The target is the hydrolase TatD from Cyanobacteriota, or possibly one domain of it. The site is a largely helical surface with adjoining loops, where charged and polar side chains lie beside nonpolar ones. The binder is an antibody Fv.

Target sequence: MVALVDTHVHVNFPELATDLAAVRQRWQAQGVIRLVHSCVTPDEFGTLQAIAERCPEVAIAVGLHPLSTAGFWQAAVGDRIAELAQSDRRVVAIGETGLDFYKATNQEEQIAAFTRQIEIAQALDLPLIVH

Starting design: VH: DVQLQESGPSLVKPSQTLSLTCSVTGDSVSSGIWSWIRKFPGNRLEYMGYVSSRGKTDYNPSLKSRISITRDTSKNQYYLDLNSVTTEDTATYYCANFLLEYWGQGTLVTVSA VL: DIVLTQSPATLSVTPGNSVSLSCRASQSIYDALHWYQQKSHESPRLLIKYASTRESGIPSRFRGRGRGTRFRLSINSVETEDFGMYFCQQHQTFLLTFGGGTKLEIK

Computed backbone of the complex, before any changes:
């Protein structure tokens, strides 16, 4: 593995081609030949698939970031992450996931989400990308 | 529609290996996570373990020295082997998918001399 | 291991009356609690997933609630087809575990 890059770029589809081309030229100029683009939430999966389709050097991590768990996490989200990870061979990791208790009030929710994503990664024999 | 069906012997002698087959239709064994569960007399359910889409297994610690779950993707089947059985292994054995949504019909296996 | 304790072990009810079944987890499982019905000589049937979401085809008289360690399954106006065993099951953490069951029987 030459490089691994975790990004949180959120642009609408009309902007992806223009912004993506410039960003891609930059990582190519730095010698990056492979990178992993992580979800902050599973809802971003379709956007990451579109990026990976245009940029074959891009692989996907699917997961739920600890700072995105509040009001979002349910056990059904874990099942969705597992389903998406199995649906596309470009998924190479579960993540971005983890714990971030700095000023957080939803510690039980974050622990539940992180624990479930660990179990999914183990079941699918995929690495984690931890926050 | 996913369907699962258990098959194998209904009677096994103590100290032998219990071997069961789960045949899957409507989905591919190579692309899912597949489980074995058993129900003892007296209605206690016990999760036994799984085999994943990548061939990884994880087992109930109480069975870990005796259990093996394997698969044959060309036959779309997965298997349970439970070594060194005793009468306490008498149970109805079920195969099921990852989310435990689809269960086989179950097969009663009696361990008796 | 997460222990699920179901109570009561047996509920006797006259059809038309309502019942509530309890499942308690030994540690928090958030909402990863599922309810199954099993009738004699049948495999388990998923009723409620994620504590409160009815599976497709399950009558609205079945209702689940709870989060954390305390969960309940309610059956409003029990029908004769509802008699059988009911199990809770957790999917938060491996090893997956089941409750000991509640038998719902005719009074």
């Amino acid at each position: 593995m030459v490089a691994l890059v975790d990004t949180h770029v959120h642009v609408n589809f009309p902007e992806l081609a223009t912004d993506l081309a410039a960003v891609r030229q930059r990582w190519q100029a730095q010698g990056v030949i492979r990178l992993v683009h992580s979800c902050v939430t599973p809802d971003e999966f379709g956007t990451l698939q579109a990026i990976a389709e245009r940029c074959p050097e891009v692989a996907i991590a699917v997961g739920l970031h600890p700072l995105s768990t509040a009001g979002f996490w349910q056990a059904a989200v874990g099942d969705r992450i597992a389903e998406l990870a199995q649906s596309d061979r470009r998924v190479v990791a579960i993540g971005e996931t983890g714990l971030d208790f700095y000023k957080a009030t939803n510690q039980e929710e974050q622990i539940a989400a992180f624990t479930r994503q660990i179990e999914i990664a183990q079941a699918l024999d995929l690495p984690l990308i931890v926050h | 529609d996913v369907q699962l069906q258990e098959s194998g012997p209904s009677l096994v002698k103590p100290s032998q290996t219990l071997s069961l087959t789960c045949s899957v239709t409507g989905d591919s064994v190579s692309s899912g996570i597949w489980s074995w569960i058993r129900k003892f007399p007296g209605n206690r359910l016990e999760y036994m373990g799984y085999v994943s889409s990548r061939g990884k297994t994880d087992y109930n610690p109480s069975l870990k020295s005796r259990i093996s779950i394997t698969r044959d993707t060309s036959k779309n089947q997965y298997y349970l082997d439970l070594n060194s059985v005793t009468t306490e292994d008498t149970a109805t054995y079920y195969c099921a998918n990852f989310l435990l949504e689809y269960w086989g019909q179950g097969t009663l296996v009696t361990v008796s001399a | 291991d997460i222990v699920l304790t179901q109570s009561p072990a047996t509920l006797s009810v006259t059809p038309g009356n309502s019942v509530s079944l309890s499942c308690r987890a030994s540690q928090s499982i958030y909402d990863a609690l599922h309810w199954y019905q099993q009738k004699s000589h049948e495999s388990p049937r998923l009723l409620i997933k994620y504590a409160s979401t009815r599976e497709s085809g399950i009558p609205s008289r079945f209702r689940g609630r709870g989060r954390g360690t305390r969960f309940r399954l309610s059956i409003n106006s029990v029908e004769t087809e509802d008699f059988g065993m009911y199990f809770c099951q957790q999917h938060q953490t491996f090893l997956l575990t089941f409750g000991g069951g509640t038998k719902l029987e005719i009074k």

Binder residues are marked HC (heavy chain) or LC (light chain), and unmarked residues belong to the target. Numbering is sequential along each chain. All structures and outcomes here are computed predictions, and none has been checked by experiment.

At the start, CDR-H2 meets the stretch from Gln122 to Leu126, CDR-H3 and CDR-L2 converge on Asp79, and CDR-L1 reaches Trp73, Glu108 and Glu109. Each candidate is made from and compared with the working design, the best so far.

## Candidate 1

HC Ile33Met in CDR-H1 and HC Phe98Trp in CDR-H3 are together predicted to strengthen binding, and both enter the working design. The methionine keeps the Leu124 contact and adds Gln86. The tryptophan lies against Arg116, whereas phenylalanine only grazed Ala82. HC Ser53 also gains a hydrogen bond to Gln86, while HC Arg54 leaves Asp125. Greater reach probably helps, though neither edit can be credited alone.

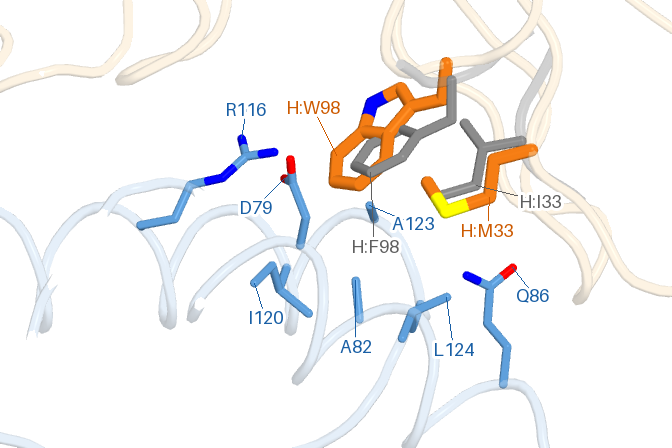
HC Ile33Met and HC Phe98Trp, with old side chains gray, new ones orange and target residues, including Gln86, Arg116 and Leu124, blue. The close-ups each come from a single predicted structure, whose polar contacts are dashed; the description keeps to bonds found in a majority of the models.

## Candidate 2

LC Asp31His in CDR-L1 scores below the working design and is dropped. Aspartate touches Gln74 and hydrogen-bonds to the Ala75 backbone, while histidine merely brushes Ala75. The compact carboxylate seems the better backbone partner.

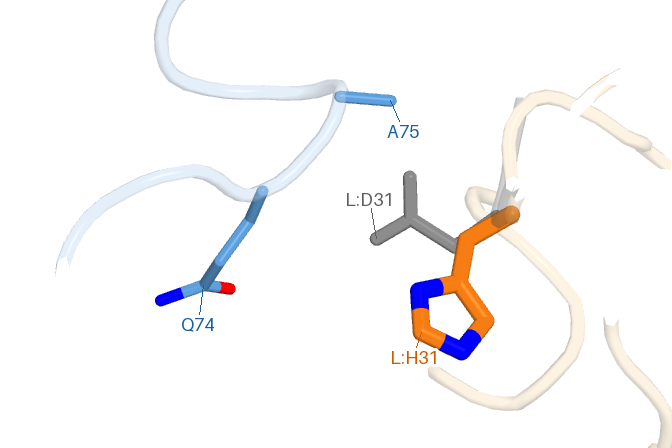
LC Asp31His beside Gln74 and Ala75.

## Candidate 3

LC Tyr50Phe in CDR-L2 is predicted to weaken binding, so tyrosine stays. The ring still covers Ala75, Ala76 and Asp79, but the hydrogen bond to Asp79 disappears. Because only the hydroxyl is removed, that bond probably accounts for the difference.

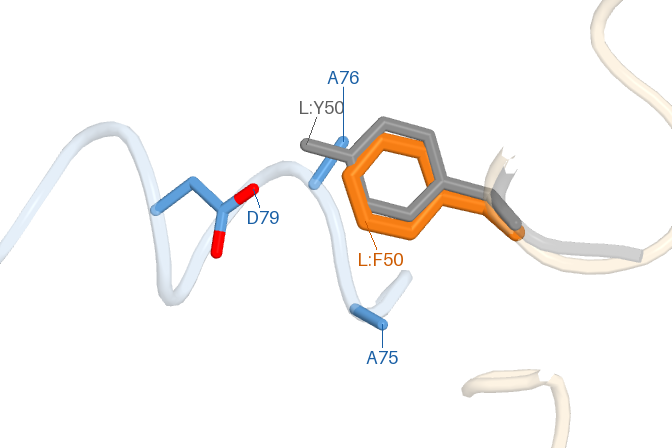
LC Tyr50Phe with Ala75, Ala76 and Asp79.

## Candidate 4

With HC Leu99Lys in CDR-H3 and LC Tyr50Arg, predicted binding is greatly reduced, and neither is kept. Both original residues contact Asp79, so positive charges might seem suitable, but the complex cannot be modelled reliably. Loss of the tyrosine's ring and hydroxyl is one possible cause.

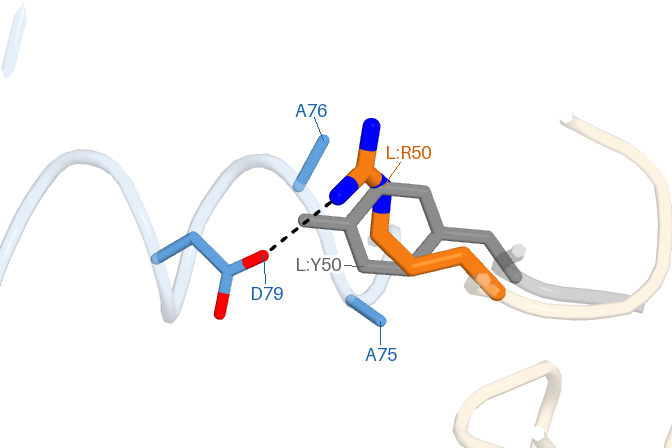
LC Tyr50Arg with Ala75, Ala76 and Asp79.

## Candidate 5

LC Tyr30Asp in CDR-L1 scores far below the working design and is set aside. Tyrosine lies across Trp73, Glu108, Glu109 and Ala112 and hydrogen-bonds to Glu109, whereas aspartate only bonds to Trp73. LC Ser28 and LC Gln92 also lose their bonds to Glu108 and Ala112, despite heavy-chain gains at Gln86 and Ala82. While this loop rests on the glutamates, trading a ring for a negative charge probably costs packing and adds repulsion.

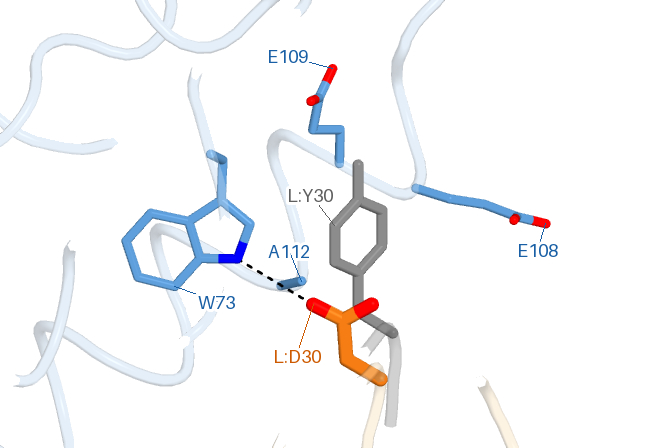
LC Tyr30Asp near Trp73, Glu108, Glu109 and Ala112.

## Candidate 6

HC Lys56Tyr in CDR-H2 with LC Ala32Arg in CDR-L1 is predicted to impair binding severely, and the pair is discarded. The lysine bonds to the Gln122 backbone and touches Asp125, while the alanine skims Ala75. No dependable structure emerges to show which replacement is responsible.

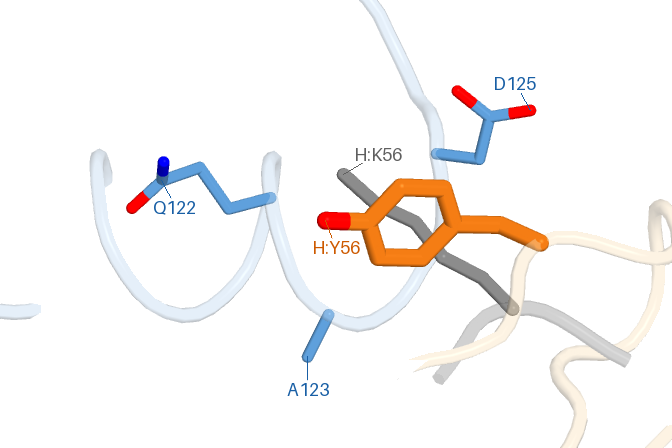
HC Lys56Tyr beside Gln122, Ala123 and Asp125.

## Candidate 7

LC Ser28Asn in CDR-L1 with LC Tyr50Pro scores far below the working design, which stands. The original side chains hydrogen-bond to Glu108 and Asp79, respectively, and the new arrangement is uncertain. Proline lacks tyrosine's aromatic face and hydroxyl and may also distort the loop.

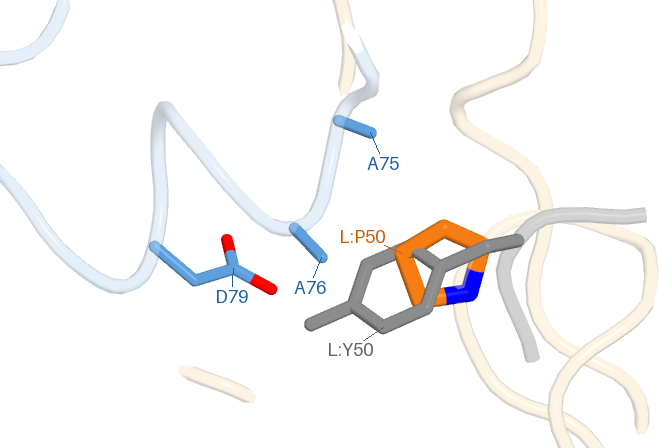
LC Tyr50Pro with Ala75, Ala76 and Asp79.

## Candidate 8

After HC Lys56Arg and HC Leu99Arg, predicted binding is essentially unchanged, and neither is adopted. HC Arg56 keeps the Gln122 backbone bond but leaves Asp125. HC Arg99 touches Asp79 as leucine did, with no salt bridge. Contact with Arg116 passes from HC Trp98 to LC His91, and HC Arg54 loses Leu126. Placing opposite charges close together apparently does not ensure a gain.

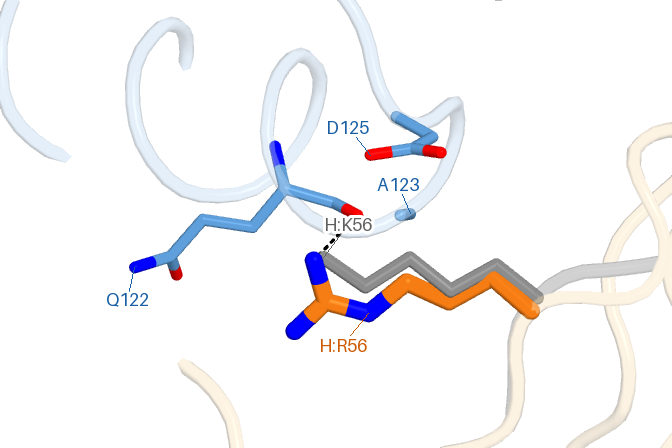
HC Lys56Arg beside Gln122, Ala123 and Asp125.

## Candidate 9

HC Ser52Leu in CDR-H2 with LC Tyr30Asp is predicted to weaken binding sharply and is not retained. The new contacts cannot be assigned with confidence. Leucine cannot reproduce serine's side-chain bond to the Ala123 backbone, but the light-chain edit already does heavy damage alone in this background, so leucine's share is unknown.

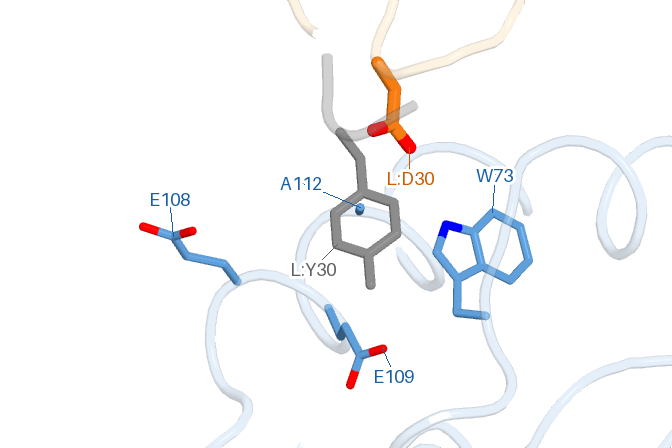
LC Tyr30Asp with Trp73, Glu108, Glu109 and Ala112.

## Candidate 10

LC Tyr30His scores about level with the working design, so tyrosine remains. Histidine keeps Trp73 and Ala112 but gives up Glu108 and Glu109, while HC Trp98 gains Ala82. This suggests that the Glu109 hydrogen bond is dispensable and that a smaller ring serves here.

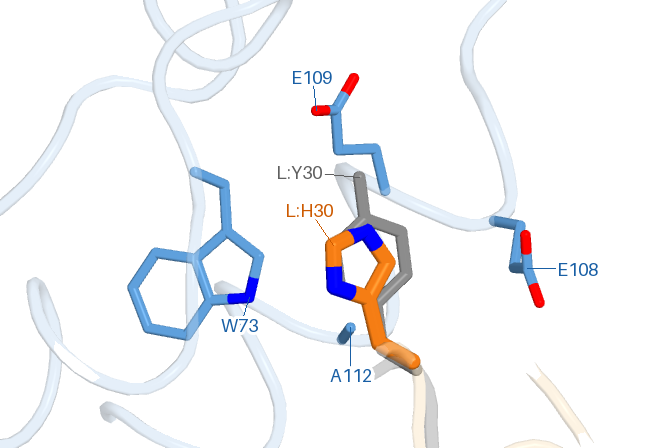
LC Tyr30His near Trp73, Glu108, Glu109 and Ala112.

## Candidate 11

HC Gly32Asp in CDR-H1 and HC Ser52Tyr greatly reduce predicted binding, and both are dropped. The glycine sits at the edge of Gln86, and the serine bonds to the Ala123 backbone. Larger residues may crowd these positions, though there is no trustworthy structure to confirm it.

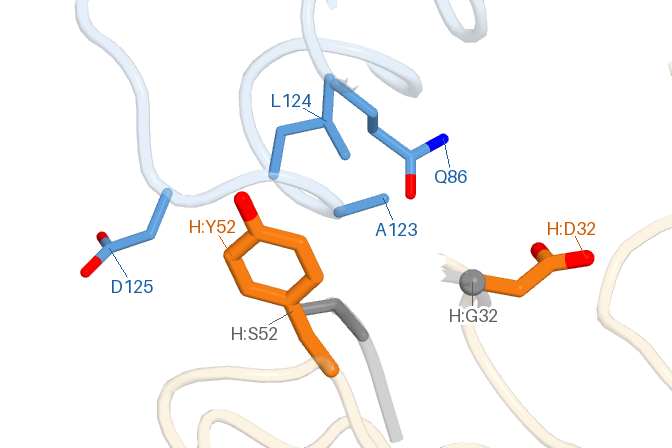
HC Gly32Asp and HC Ser52Tyr with Gln86, Ala123, Leu124 and Asp125.

## Candidate 12

HC Trp98Leu with LC Gln92Met in CDR-L3 scores far below the working design and is rejected. The edits remove a broad ring resting on Arg116 and an amide bonded to the Ala112 backbone. Either loss could matter, but the binder's new placement is unresolved.

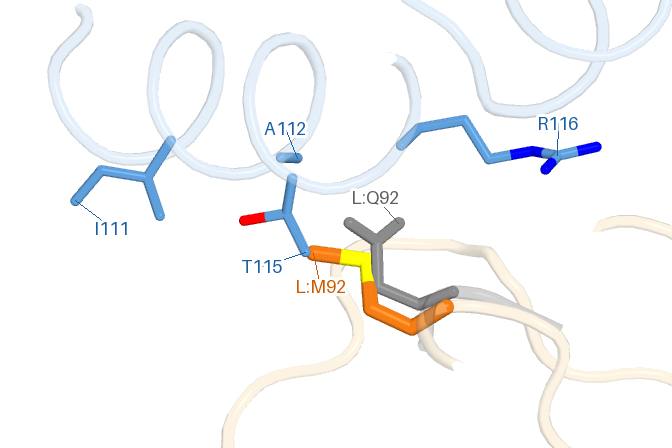
LC Gln92Met among Ile111, Ala112, Thr115 and Arg116.

## Candidate 13

LC His91Arg in CDR-L3 is predicted to improve binding and joins the working design. The residue's backbone still bonds to Arg116, and the longer, positive side chain now forms a salt bridge with Asp79, the likely source of the gain. The heavy chain adjusts too: HC Trp98 moves from Arg116 to Asp79, HC Ser53 adds a bond to Gln86, and HC Arg54 bonds to the Val91 backbone. HC Ser52 loses its Ala123 bond, and HC Lys56 no longer rests against Gln122.

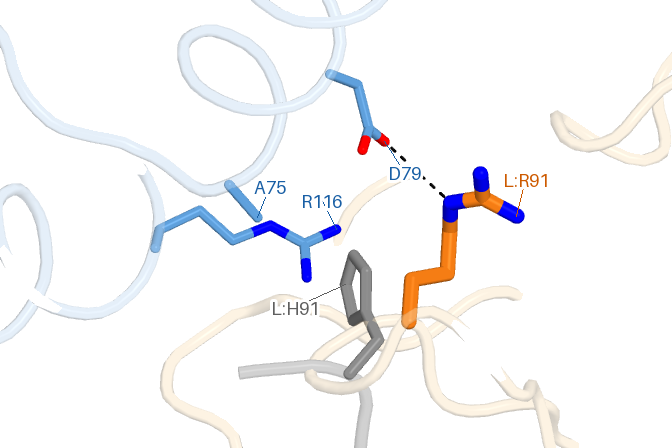
LC His91Arg with Ala75, Asp79 and Arg116.

## Candidate 14

With HC Ser53Trp in CDR-H2 and LC Tyr50Phe, predicted binding is sharply reduced, and the working design stands. The edits remove hydroxyls that bond to Gln86 and Asp79, and no reliable complex results. The phenylalanine was unfavorable alone, and tryptophan's bulk may add to the cost.

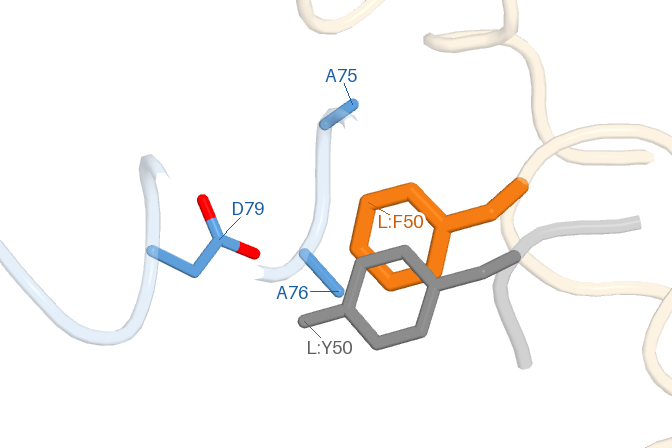
LC Tyr50Phe beside Ala75, Ala76 and Asp79.

## Candidate 15

HC Tyr50Trp in CDR-H2 and LC Ala32Met leave predicted binding about the same and are not carried forward. Either ring only grazes Ala123, while methionine meets Ala75 more fully than alanine did. Heavy-chain gains at Gln86, Ser87 and Ala123 may be offset by lost contacts with Leu126 and Glu119 and the loss of LC Asp31's bond to Ala75.

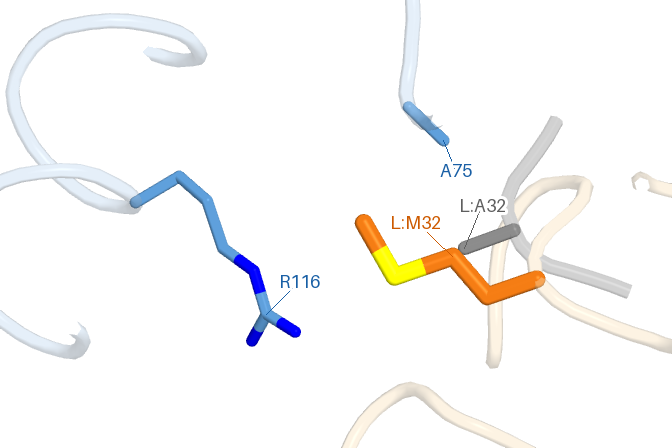
LC Ala32Met near Ala75 and Arg116.

## Candidate 16

HC Met33Ile with LC Tyr30Asp scores above the working design and replaces it. The restored isoleucine touches Gln86 and Leu124, whereas methionine by now reaches only Gln86. The tyrosine's contacts have dwindled to Glu108 and Ala112, and aspartate makes no lasting contact. HC Ser31 gains Ser87, and HC Tyr50 and HC Ser53 bond to the backbones of Ala123 and Gln86, while contacts with Leu126 and Glu119 lapse.

The contrast with candidate 5 suggests that the tyrosine is cheaper to lose once the interface relies less on it. Neither edit is isolated in this background.

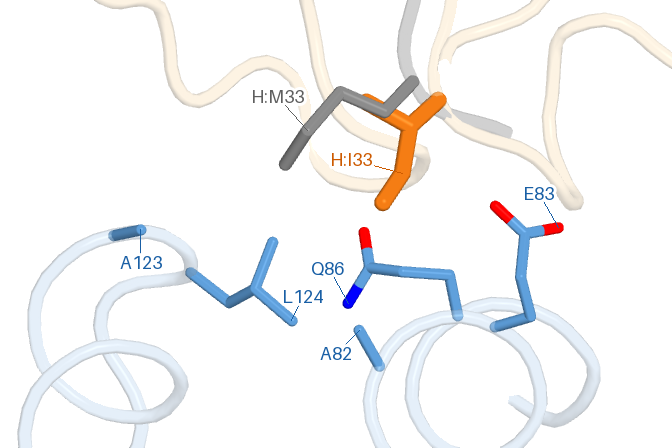
HC Met33Ile with Ala82, Glu83, Gln86, Ala123 and Leu124.

## Candidate 17

LC Gln92Asn and LC Thr93Val in CDR-L3 are predicted to impair binding severely, and neither is kept. The glutamine bonds to Arg116 through its backbone, and the threonine only brushes that residue. These contacts do not explain so large an effect, and the edited complex is too uncertain to interpret.

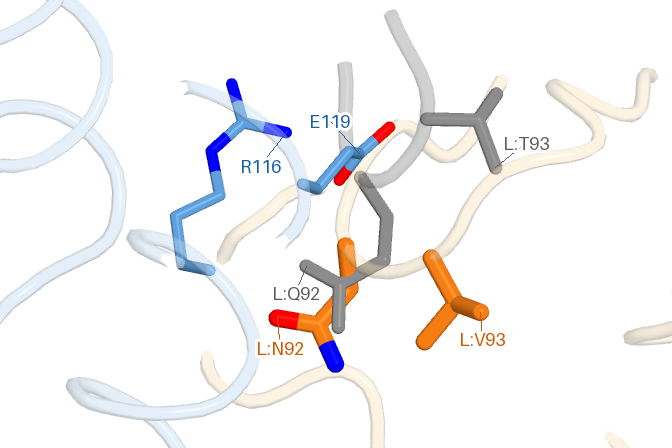
LC Gln92Asn and LC Thr93Val beside Arg116 and Glu119.

## The resulting design

Candidate 16 is the best overall and scores far above the start, with a confidently predicted interface. It carries HC Phe98Trp, LC Tyr30Asp and LC His91Arg.

Final design: VH: DVQLQESGPSLVKPSQTLSLTCSVTGDSVSSGIWSWIRKFPGNRLEYMGYVSSRGKTDYNPSLKSRISITRDTSKNQYYLDLNSVTTEDTATYYCANWLLEYWGQGTLVTVSA VL: DIVLTQSPATLSVTPGNSVSLSCRASQSIDDALHWYQQKSHESPRLLIKYASTRESGIPSRFRGRGRGTRFRLSINSVETEDFGMYFCQQRQTFLLTFGGGTKLEIK

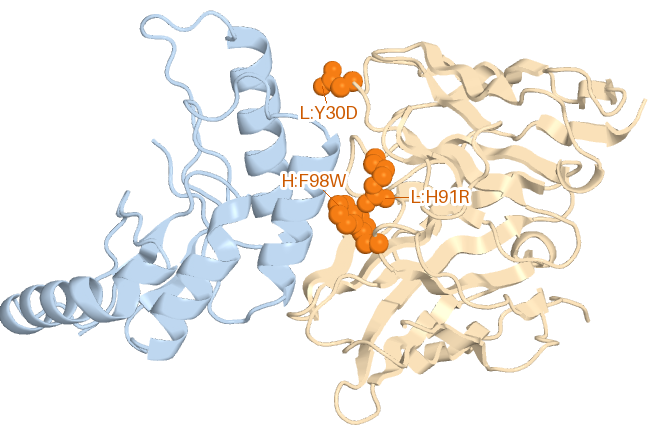
The final complex, with the target pale blue, the binder pale orange and side chains that differ from the start as orange spheres.

The predictions favor a binder that surrounds Asp79, with arginine at LC 91 for a salt bridge, tyrosine at LC 50 for its ring and hydroxyl, and large side chains such as HC Trp98 and HC Leu99 alongside. Aspartate at LC 31 suits the nearby Ala75 backbone. The preferences at these light-chain positions rest on single edits and are the best supported.

Elsewhere, the modelled interface pairs hydrophobic HC Ile33 and LC Phe94 with the patch around Leu124, and small, polar HC Ser53 with Gln86. HC Tyr50 and HC Arg54 bond to target backbone, and the CDR-L3 backbone holds Arg116.

The predictions argue against removing the polar groups at LC 31 and LC 50. Paired edits also suggest avoiding bulk at HC 52 and HC 53 and replacement of LC Gln92. At LC 30, they favor a ring while the loop leans on Trp73 and its neighbors, and tolerate aspartate in a design where that contact has receded.